# Redesigning a nanobody against a Rugosimonospora africana hydrolase

The target is a hydrolase from Rugosimonospora africana.

Target sequence: MTVPEDAPEWSPLSGSVVGFDLDLTLLDTREAALVALRAIDPELPAAVDLGRCLTSAAELRAELSRHLPERRIEEALLRYRAAADAEGVAEAQPMPGAAEALARVRGHGGRAVVITGRRPETAAAYLRAAGLTVDLLVGGAAGPEKVSHLRRHGVEVYLGDHPLDMTAAAAAGVFGVGVTTGYATADRLRAAGARMIVSSLSTLVAGPEPAPHPAR

Starting nanobody, numbered sequentially along the chain: QVQLQESGGGSVQPGGSLTLSCAASGYTSRIRAMGWFRQAPGKENEGVAAIFLIFALTTYADSVKGRFTISRDNAKDTVYLRMNSLKPEDTAIYYCASANKASDDISGYSYWGQGTQVTVSS

The predicted pose of the binder on its target:
């Protein structure tokens, strides 16, 4: 099989690398977190700041320390993690448009990467249970730790729901898209460096606008 | 290399409308974004609108939000800027540009058209 001599084709397979946060961006993990909090104490879900619990391991510990005596914290974290890795798996559901957004990236010859503060083993289990396919998963990268991963993997666009995601994208020189599916407002995401705000991943995948009719 | 050709510029009265178009040709498979920039007399170039091809995501300068719409032909490689409610301060040379990465900043755009004049005056 010989290649045609005049086929100067630029391959679309050199496509974009698009990065996503996990919690409240690709997956609705609020119920998984509530299950894990109940495993510590049935009263805890009503008492905690759930958004803080979903931000990072450090923020989860800090929030639990506001509600539990210090002597209980290590056991509480172990119970939380065990439940998140067990009963929580069934509760992690795709956010609207998540599967379609991932498929669009991969269908254009691009790579979909997840960069999340969540433990890699838990993130992988949640993605599998939700039926979401990604090309790379980077777990355990919270806040500023995301900057080096965004650069290393050549991410061109990063989508996330938290101001720290937008700050990390800006610091990495990556185009940050804020998604208002978490606890942050559009204004907070913009102030943190978001270059664009969307209300959900489903608005991204609704397709491009129709071709404009001739204006004149 | 990528070549860009603008059309659709002209003169209108305040409140009028124009639609600019930009056709891209050449090695277009690496294009990630297309955008419109403008330069008013005595001023620096500024970004007006951009569209990112993976998701058809759009961004706009604050001064044009709600009045201007960037869009893409389904056949690709052509973008439009529909400009409504035009004001005298929209008077500028409008340039189409393309980038091989997502960017709404002028420094990220490597290929440029020749520009088309838009004049808004009574």
């Amino acid at each position: 099989m010989t290649v045609p001599e005049d086929a100067p084709e630029w391959s679309p397979l050199s496509g974009s690398v698009v990065g996503f946060d996990l919690d409240l961006t690709l997956l609705d993990t609020r119920e998984a977190a509530l299950v894990a909090l109940r495993a510590i104490d049935p009263e805890l879900p009503a008492a905690v700041d759930l958004g803080r619990c979903l931000t990072s391991a450090a923020e989860l510990r800090a929030e639990l320390s506001r509600h539990l005596p210090e002597r209980r914290i290590e056991e509480a974290l172990l119970r939380y993690r065990a439940a998140a890795d067990a009963e929580g798996v069934a509760e992690a559901q795709p956010m609207p448009g998540a599967a379609e957004a991932l498929a669009r990236v991969r269908g254009h010859g691009g790579r979909a990467v997840v960069i999340t503060g969540r433990r890699p083993e838990t993130a992988a289990a949640y993605l599998r249970a939700a039926g979401l396919t990604v090309d790379l998963l980077v777990g355990g990268a919270a806040g500023p730790e995301k900057v080096s991963h965004l650069r290393r993997h050549g991410v061109e666009v990063y989508l996330g729901d938290h101001p720290l995601d937008m700050t990390a994208a800006a610091a990495a020189g990556v185009f940050g898209v804020g998604v208002t599916t978490g606890y942050a407002t559009a204004d907070r995401l913009r102030a943190a460096g978001a270059r664009m705000i969307v209300s959900s991943l489903s608005t991204l995948v609704a397709g491009p606008e129709p071709a404009p009719h001739p204006a004149r | 290399q990528v070549q860009l050709q603008e059309s659709g510029g002209g003169s209108v009265q305040p409140g009028g409308s124009l639609t600019l178009s930009c056709a891209a040709s050449g090695y277009t498979s690496r294009i990630r974004a297309m955008g419109w920039f403008r330069q008013a007399p005595g001023k620096e170039n500024e970004g007006v609108a951009a569209i990112f091809l993976i998701f058809a995501l759009t961004t706009y300068a604050d001064s044009v939000k709600g009045r201007f719409t960037i869009s893409r032909d389904n056949a690709k490689d052509t973008v439009y800027l529909r400009m409504n409610s035009l004001k005298p301060e929209d008077t500028a040379i409008y340039y189409c540009a393309s980038a091989n990465k997502a960017s709404d900043d002028i420094s990220g755009y490597s290929y440029w058209g020749q520009g088309t004049q838009v004049t808004v005056s009574s």

Every structure and effect described here comes from computational prediction, not measurement.

1. Consider S29G/R32Q/F52Y, which is predicted to worsen binding. In the starting binder, CDR1's R32 hydrogen-bonds to target S14 and S16 and forms a salt bridge with E156, while S29 touches target W10 and CDR2's F52 meets target F175. The candidate has no reliable pose, but losing the positive charge is a plausible cost.

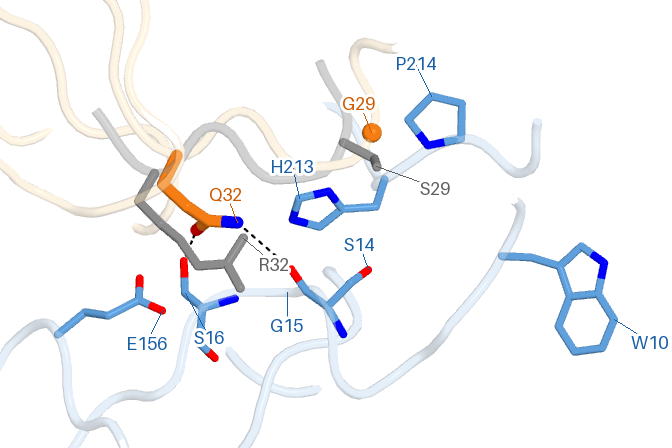
R32Q and S29G near target W10, S14, S16 and E156, with old side chains gray, new ones orange and target residues blue. Each close-up shows one of several predicted models, with close polar atoms joined by dashes; the description keeps to bonds found in a majority of the models.

2. Predicted binding after S29N/L57D is far worse than that of the current lead, still the starting design. L57, in CDR2, rests against target M196 and L204. Aspartate would put a charge on that greasy surface, which may be why the model cannot place the binder with confidence.

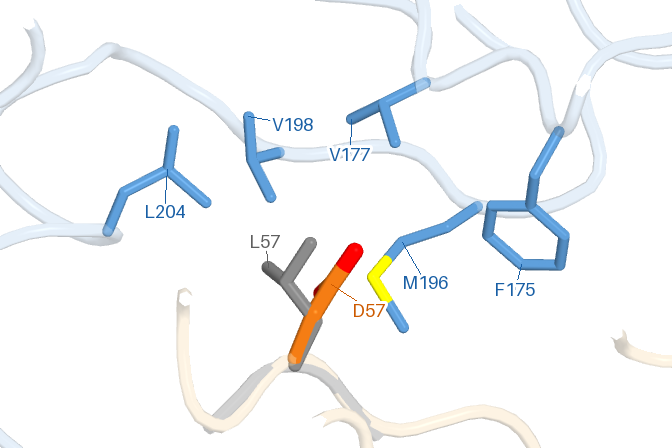
L57D overlaid on the lead's pose, near target V177, M196 and L204.

3. Should the binder carry R30M/L57F/A102I, its affinity is expected to hold steady. The pose shifts: F57 keeps target M196 and L204 and adds V177, CDR3's I102 adds target V157 to its F175 contact, and M30 grazes target S14. Larger hydrophobic side chains seem tolerated, but the extra contacts bring no clear gain and the lead stays.

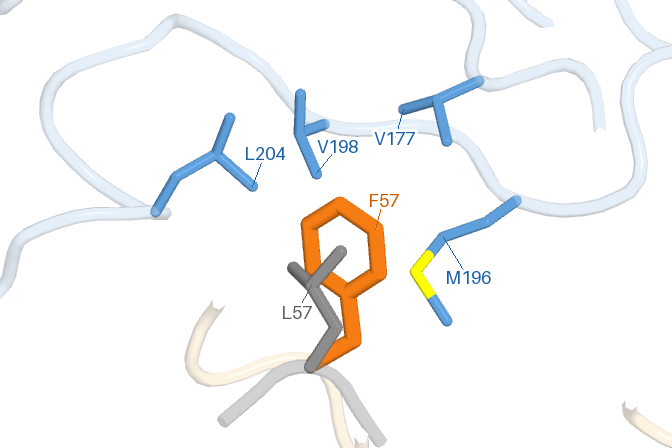
L57F beside target V177, M196 and L204.

4. Consider Y27N/L57G/T59A. Relative to the current lead, predicted affinity drops sharply, and no dependable pose emerges. Binder Y27 and T59 have little or no target contact to lose, so suspicion falls on glycine, which removes the side chain covering target M196 and L204.

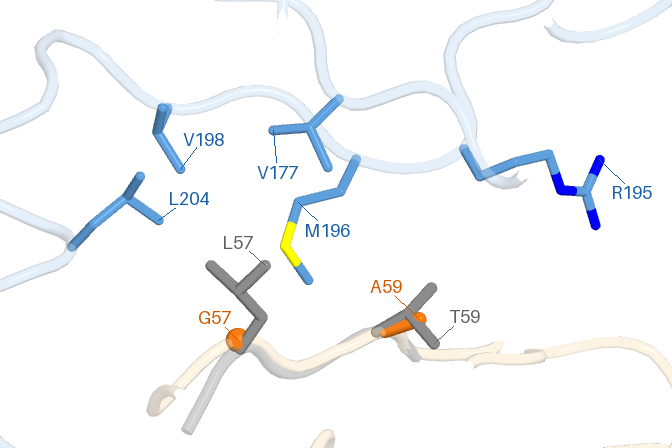
L57G and T59A overlaid on the lead's pose, near target R195, M196 and L204.

5. Consider S29T/F55Y/A102I, which is modelled to weaken binding greatly. CDR2's F55 sits among target V18, A101, R104, V105 and L204, a largely nonpolar pocket. Tyrosine's hydroxyl may find neither room nor a partner there, though the pose is too uncertain to tell.

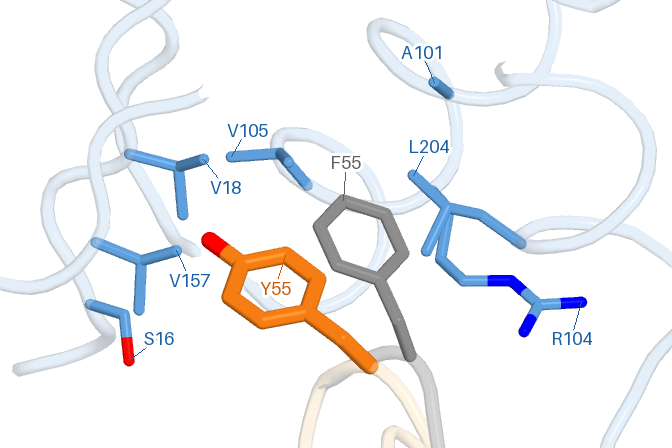
F55Y overlaid on the lead's pose, among target V18, A101, R104, V105 and L204.

6. With S29G/F52Y/L57R, computed binding falls far below the current lead's, and the pose is unresolved. Arginine brings a charge to the hydrophobic patch at target M196 and L204. Candidate 1 shares the other two substitutions and loses less, which points toward R57.

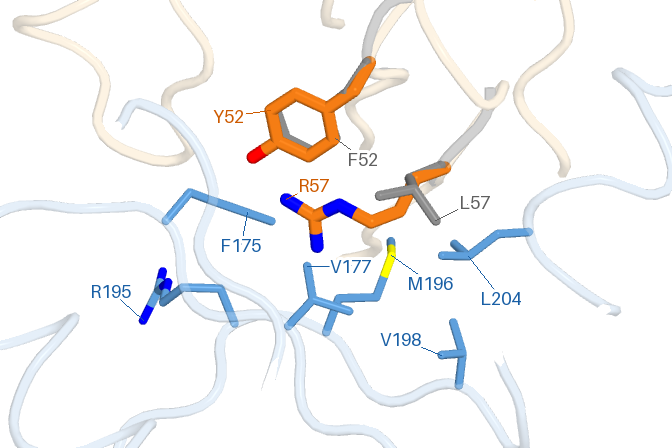
L57R and F52Y overlaid on the lead's pose, near target F175, M196 and L204.

7. If the binder carries R32V/A102I, its affinity is predicted to fall. No trustworthy pose results, but valine cannot reproduce arginine's hydrogen bonds or its salt bridge to target E156. Since I102 is tolerated in candidate 3, position 32 is the likelier cause.

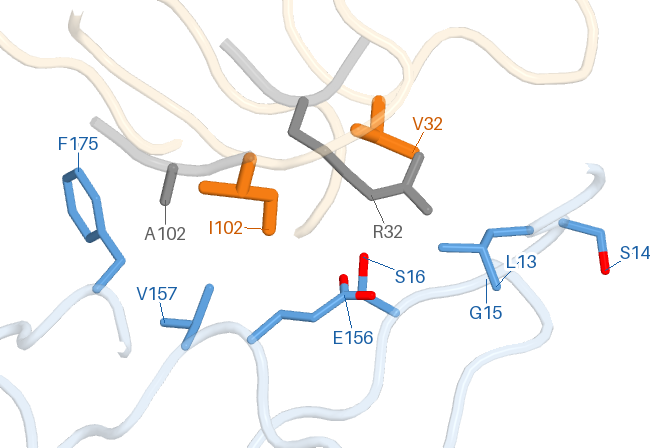
R32V and A102I near target S14, S16, E156 and F175.

8. Consider R32K/L53V/D104W. Predicted affinity rises far above the current lead's, and this candidate takes over. K32 keeps the salt bridge to target E156 and now hydrogen-bonds to the G15 backbone. In CDR3, W104 lies against target R195, replacing aspartate's salt bridge and F175 contact, while V53 only brushes target P210. The pose shifts, so that binder L57 leaves target L204 and gains V157 and F175. Tryptophan's broad ring suits packing against arginine, but no single substitution can take the credit.

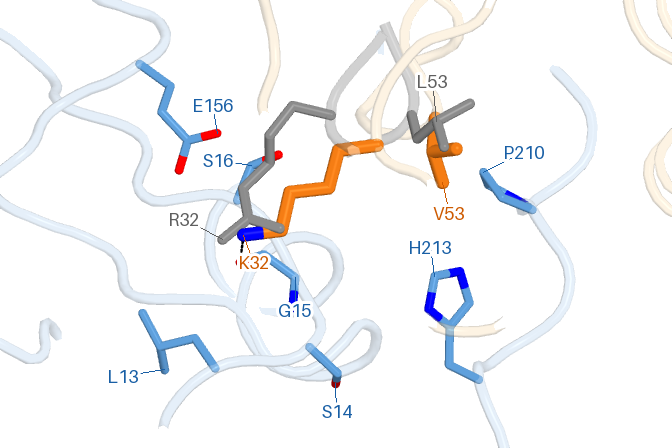
R32K and L53V near target G15, S16, E156 and P210.

9. Consider Y27K/L57I/W104S, which is expected to erode binding severely and yields no credible pose. Serine gives up the ring that meets target R195. Isoleucine stays hydrophobic, but its branching may fit target V157, F175, V177 and M196 less well. Binder Y27's contact with target R216 is also at stake.

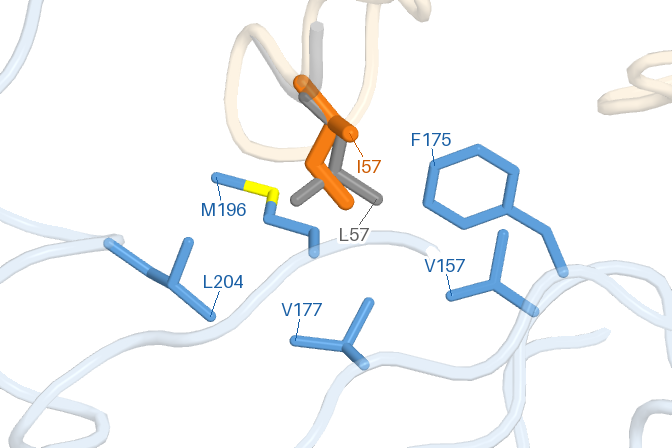
L57I beside target V157, F175, V177 and M196.

10. Modelled binding after R30Q/F55T/Y111I is much weaker than the current lead's, with the binder's placement uncertain. Binder R30 and Y111 contribute little direct contact. The likely problem is threonine, too small and polar to replace the ring among target A101, R104, V105 and L204.

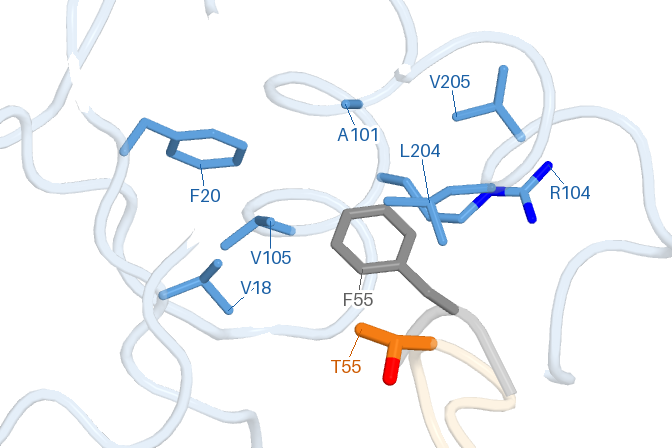
F55T overlaid on the lead's pose, among target A101, R104, V105 and L204.

11. Should the binder carry A56D/S107E, its predicted affinity rises, and both substitutions join the lead. Neither original residue has a steady target contact. Afterward, CDR2's D56 just skims target P208 and CDR3's E107 still has no lasting partner, so the contacts do not explain the gain.

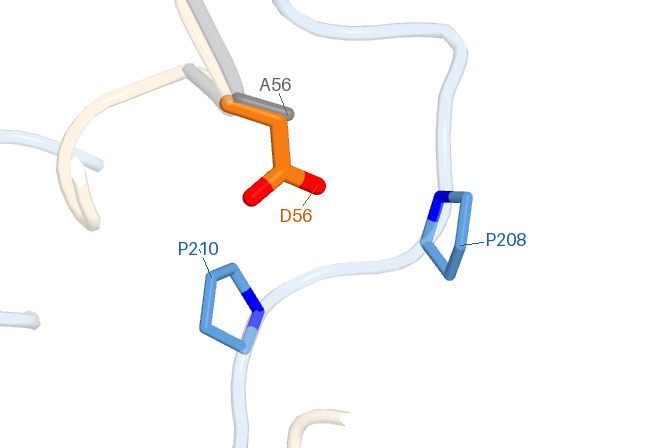
A56D near target P208 and P210.

12. Consider Y27F/F55Y. Against the current lead, computed affinity is greatly lowered and no convincing pose appears. Binder Y27 has no steady contact in this lead. The result echoes candidate 5 and strengthens the inference that the pocket around target A101, V105 and L204 disfavors a hydroxyl.

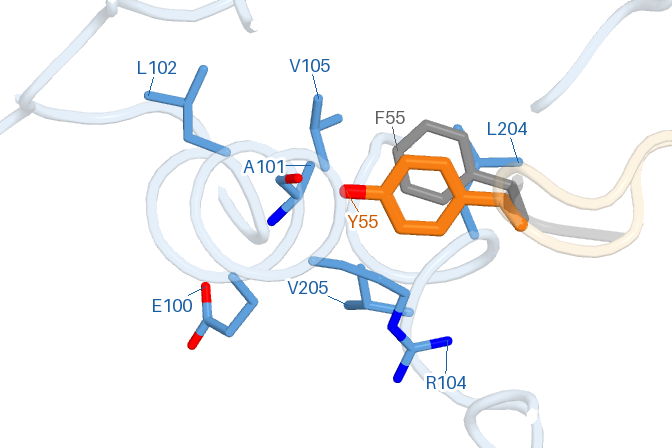
F55Y overlaid on the lead's pose, near target A101, R104, V105 and L204.

13. Consider S29L/K32L/F55Q, which is predicted to make binding far worse, leaving the pose in doubt. Leucine cannot make K32's hydrogen bond to target G15 or its salt bridge to E156, and glutamine puts a polar amide in F55's pocket. Either change could be enough.

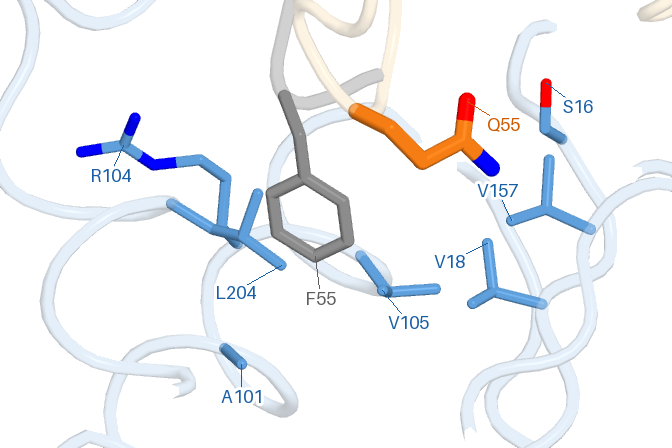
F55Q overlaid on the lead's pose, among target V18, A101, V105 and L204.

14. Predicted binding after F52V/A102V/Y109F beats that of the current lead, and all three carry forward. The smaller V52 keeps target F175 but releases V157. V102 picks up that contact, presses against target E156 and retains its backbone hydrogen bond to it. The two valines may share the space more comfortably. Binder I54 also gains target V18, and W104 gains G173 and V174, while F109 has no steady contact.

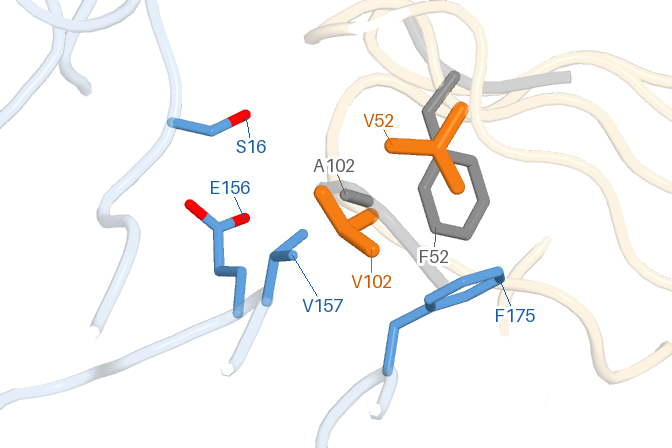
A102V and F52V near target E156, V157 and F175.

15. With I54V/V102D, the binder's affinity is expected to plunge, and the model settles on no firm pose. CDR2's I54 spans target S16, V18, R104, V105 and H108, and valine shortens its reach. Aspartate at 102 would face target E156, where like charges probably repel.

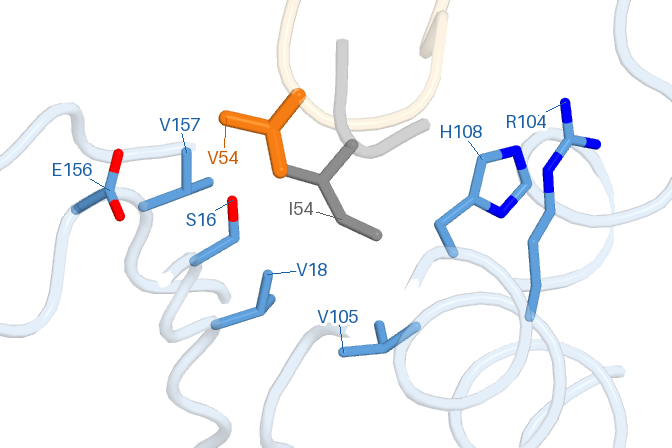
I54V among target S16, V18, R104, V105 and H108.

16. Consider V52F/I54N/L57Y. Relative to the current lead, predicted affinity is much reduced, without a reliable pose. Asparagine and tyrosine bring polar groups to largely hydrophobic contacts, near target V18 and V105 and near V177 and M196 respectively. The restored F52 might also crowd binder V102.

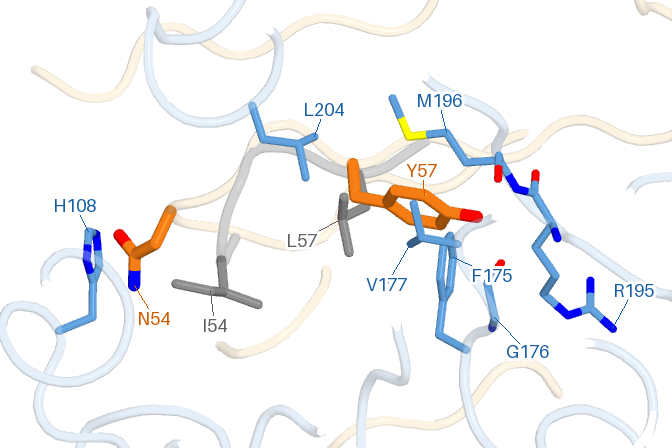
L57Y and I54N overlaid on the lead's pose, near target H108, F175, V177 and M196.

17. Consider R30P/L57P, which is computed to weaken binding sharply. In a shifted pose, P57 holds target M196 but loses V157, F175 and V177. Binder K32 loses target G15, and T59 loses F175. New contacts, including P30 against target S14 and a salt bridge from binder D105 to target R195, evidently do not compensate. Proline seems too compact or rigid to cover leucine's patch.

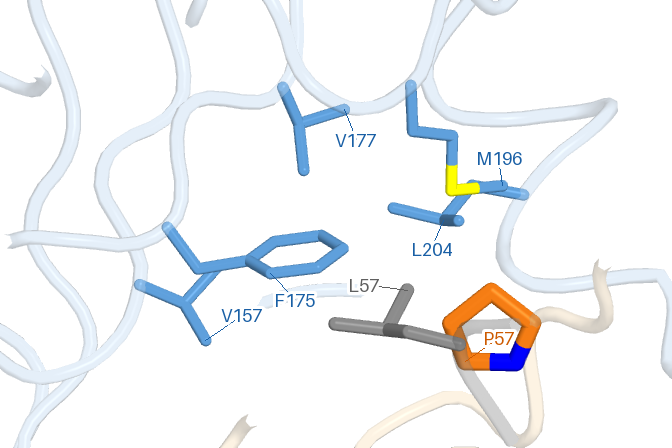
L57P beside target V157, F175, V177 and M196.

18. Predicted binding after R30H/L57P/T59D is far poorer than the current lead's, and the pose is indeterminate. Proline again replaces the leucine covering target V157, F175, V177 and M196. Aspartate adds a charge where CDR2's T59 meets target F175, probably another poor match.

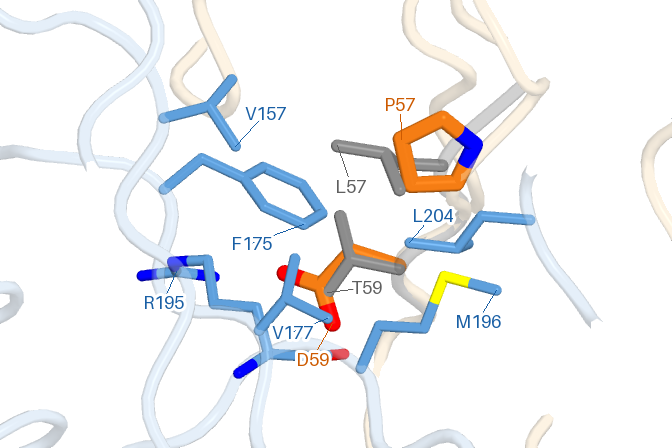
L57P and T59D overlaid on the lead's pose, near target V157, F175, V177 and M196.

The best design is candidate 14, which carries R32K/F52V/L53V/A56D/A102V/D104W/S107E/Y109F. It has a confidently modelled interface and is predicted to bind far better than the starting nanobody.

Final sequence: QVQLQESGGGSVQPGGSLTLSCAASGYTSRIKAMGWFRQAPGKENEGVAAIVVIFDLTTYADSVKGRFTISRDNAKDTVYLRMNSLKPEDTAIYYCASANKVSWDIEGFSYWGQGTQVTVSS

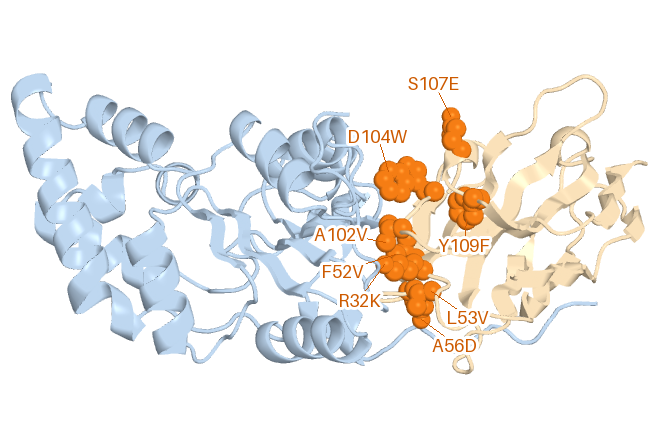
The final complex, with the target pale blue, the binder pale orange and side chains that differ from the start as orange spheres.

The predictions favor a hydrophobic CDR2 at the heart of the interface, although every substitution is tested in combination and individual roles remain inferences. Binder F55 fills the pocket of target A101, R104, V105 and L204, with I54 alongside, reaching V18 and H108. L57 covers target V157, F175, V177 and M196, helped by V52 and T59 on F175. Phenylalanine at 57 is tolerated only in an early candidate, the one place it is tried.

Around that core, the models prefer a positive side chain at binder 32, where lysine hydrogen-bonds to the target G15 backbone, although its salt bridge to E156 is not evident in the final model. They also favor a small hydrophobic residue at 102 against target E156 and V157, and tryptophan at 104 across target G173, V174, F175 and R195.

The predictions argue against polar or smaller replacements at binder 54 and 55, even tyrosine at 55, and against charge, glycine or proline at 57. They also discourage a neutral residue at 32 and an acidic one at 59 or 102.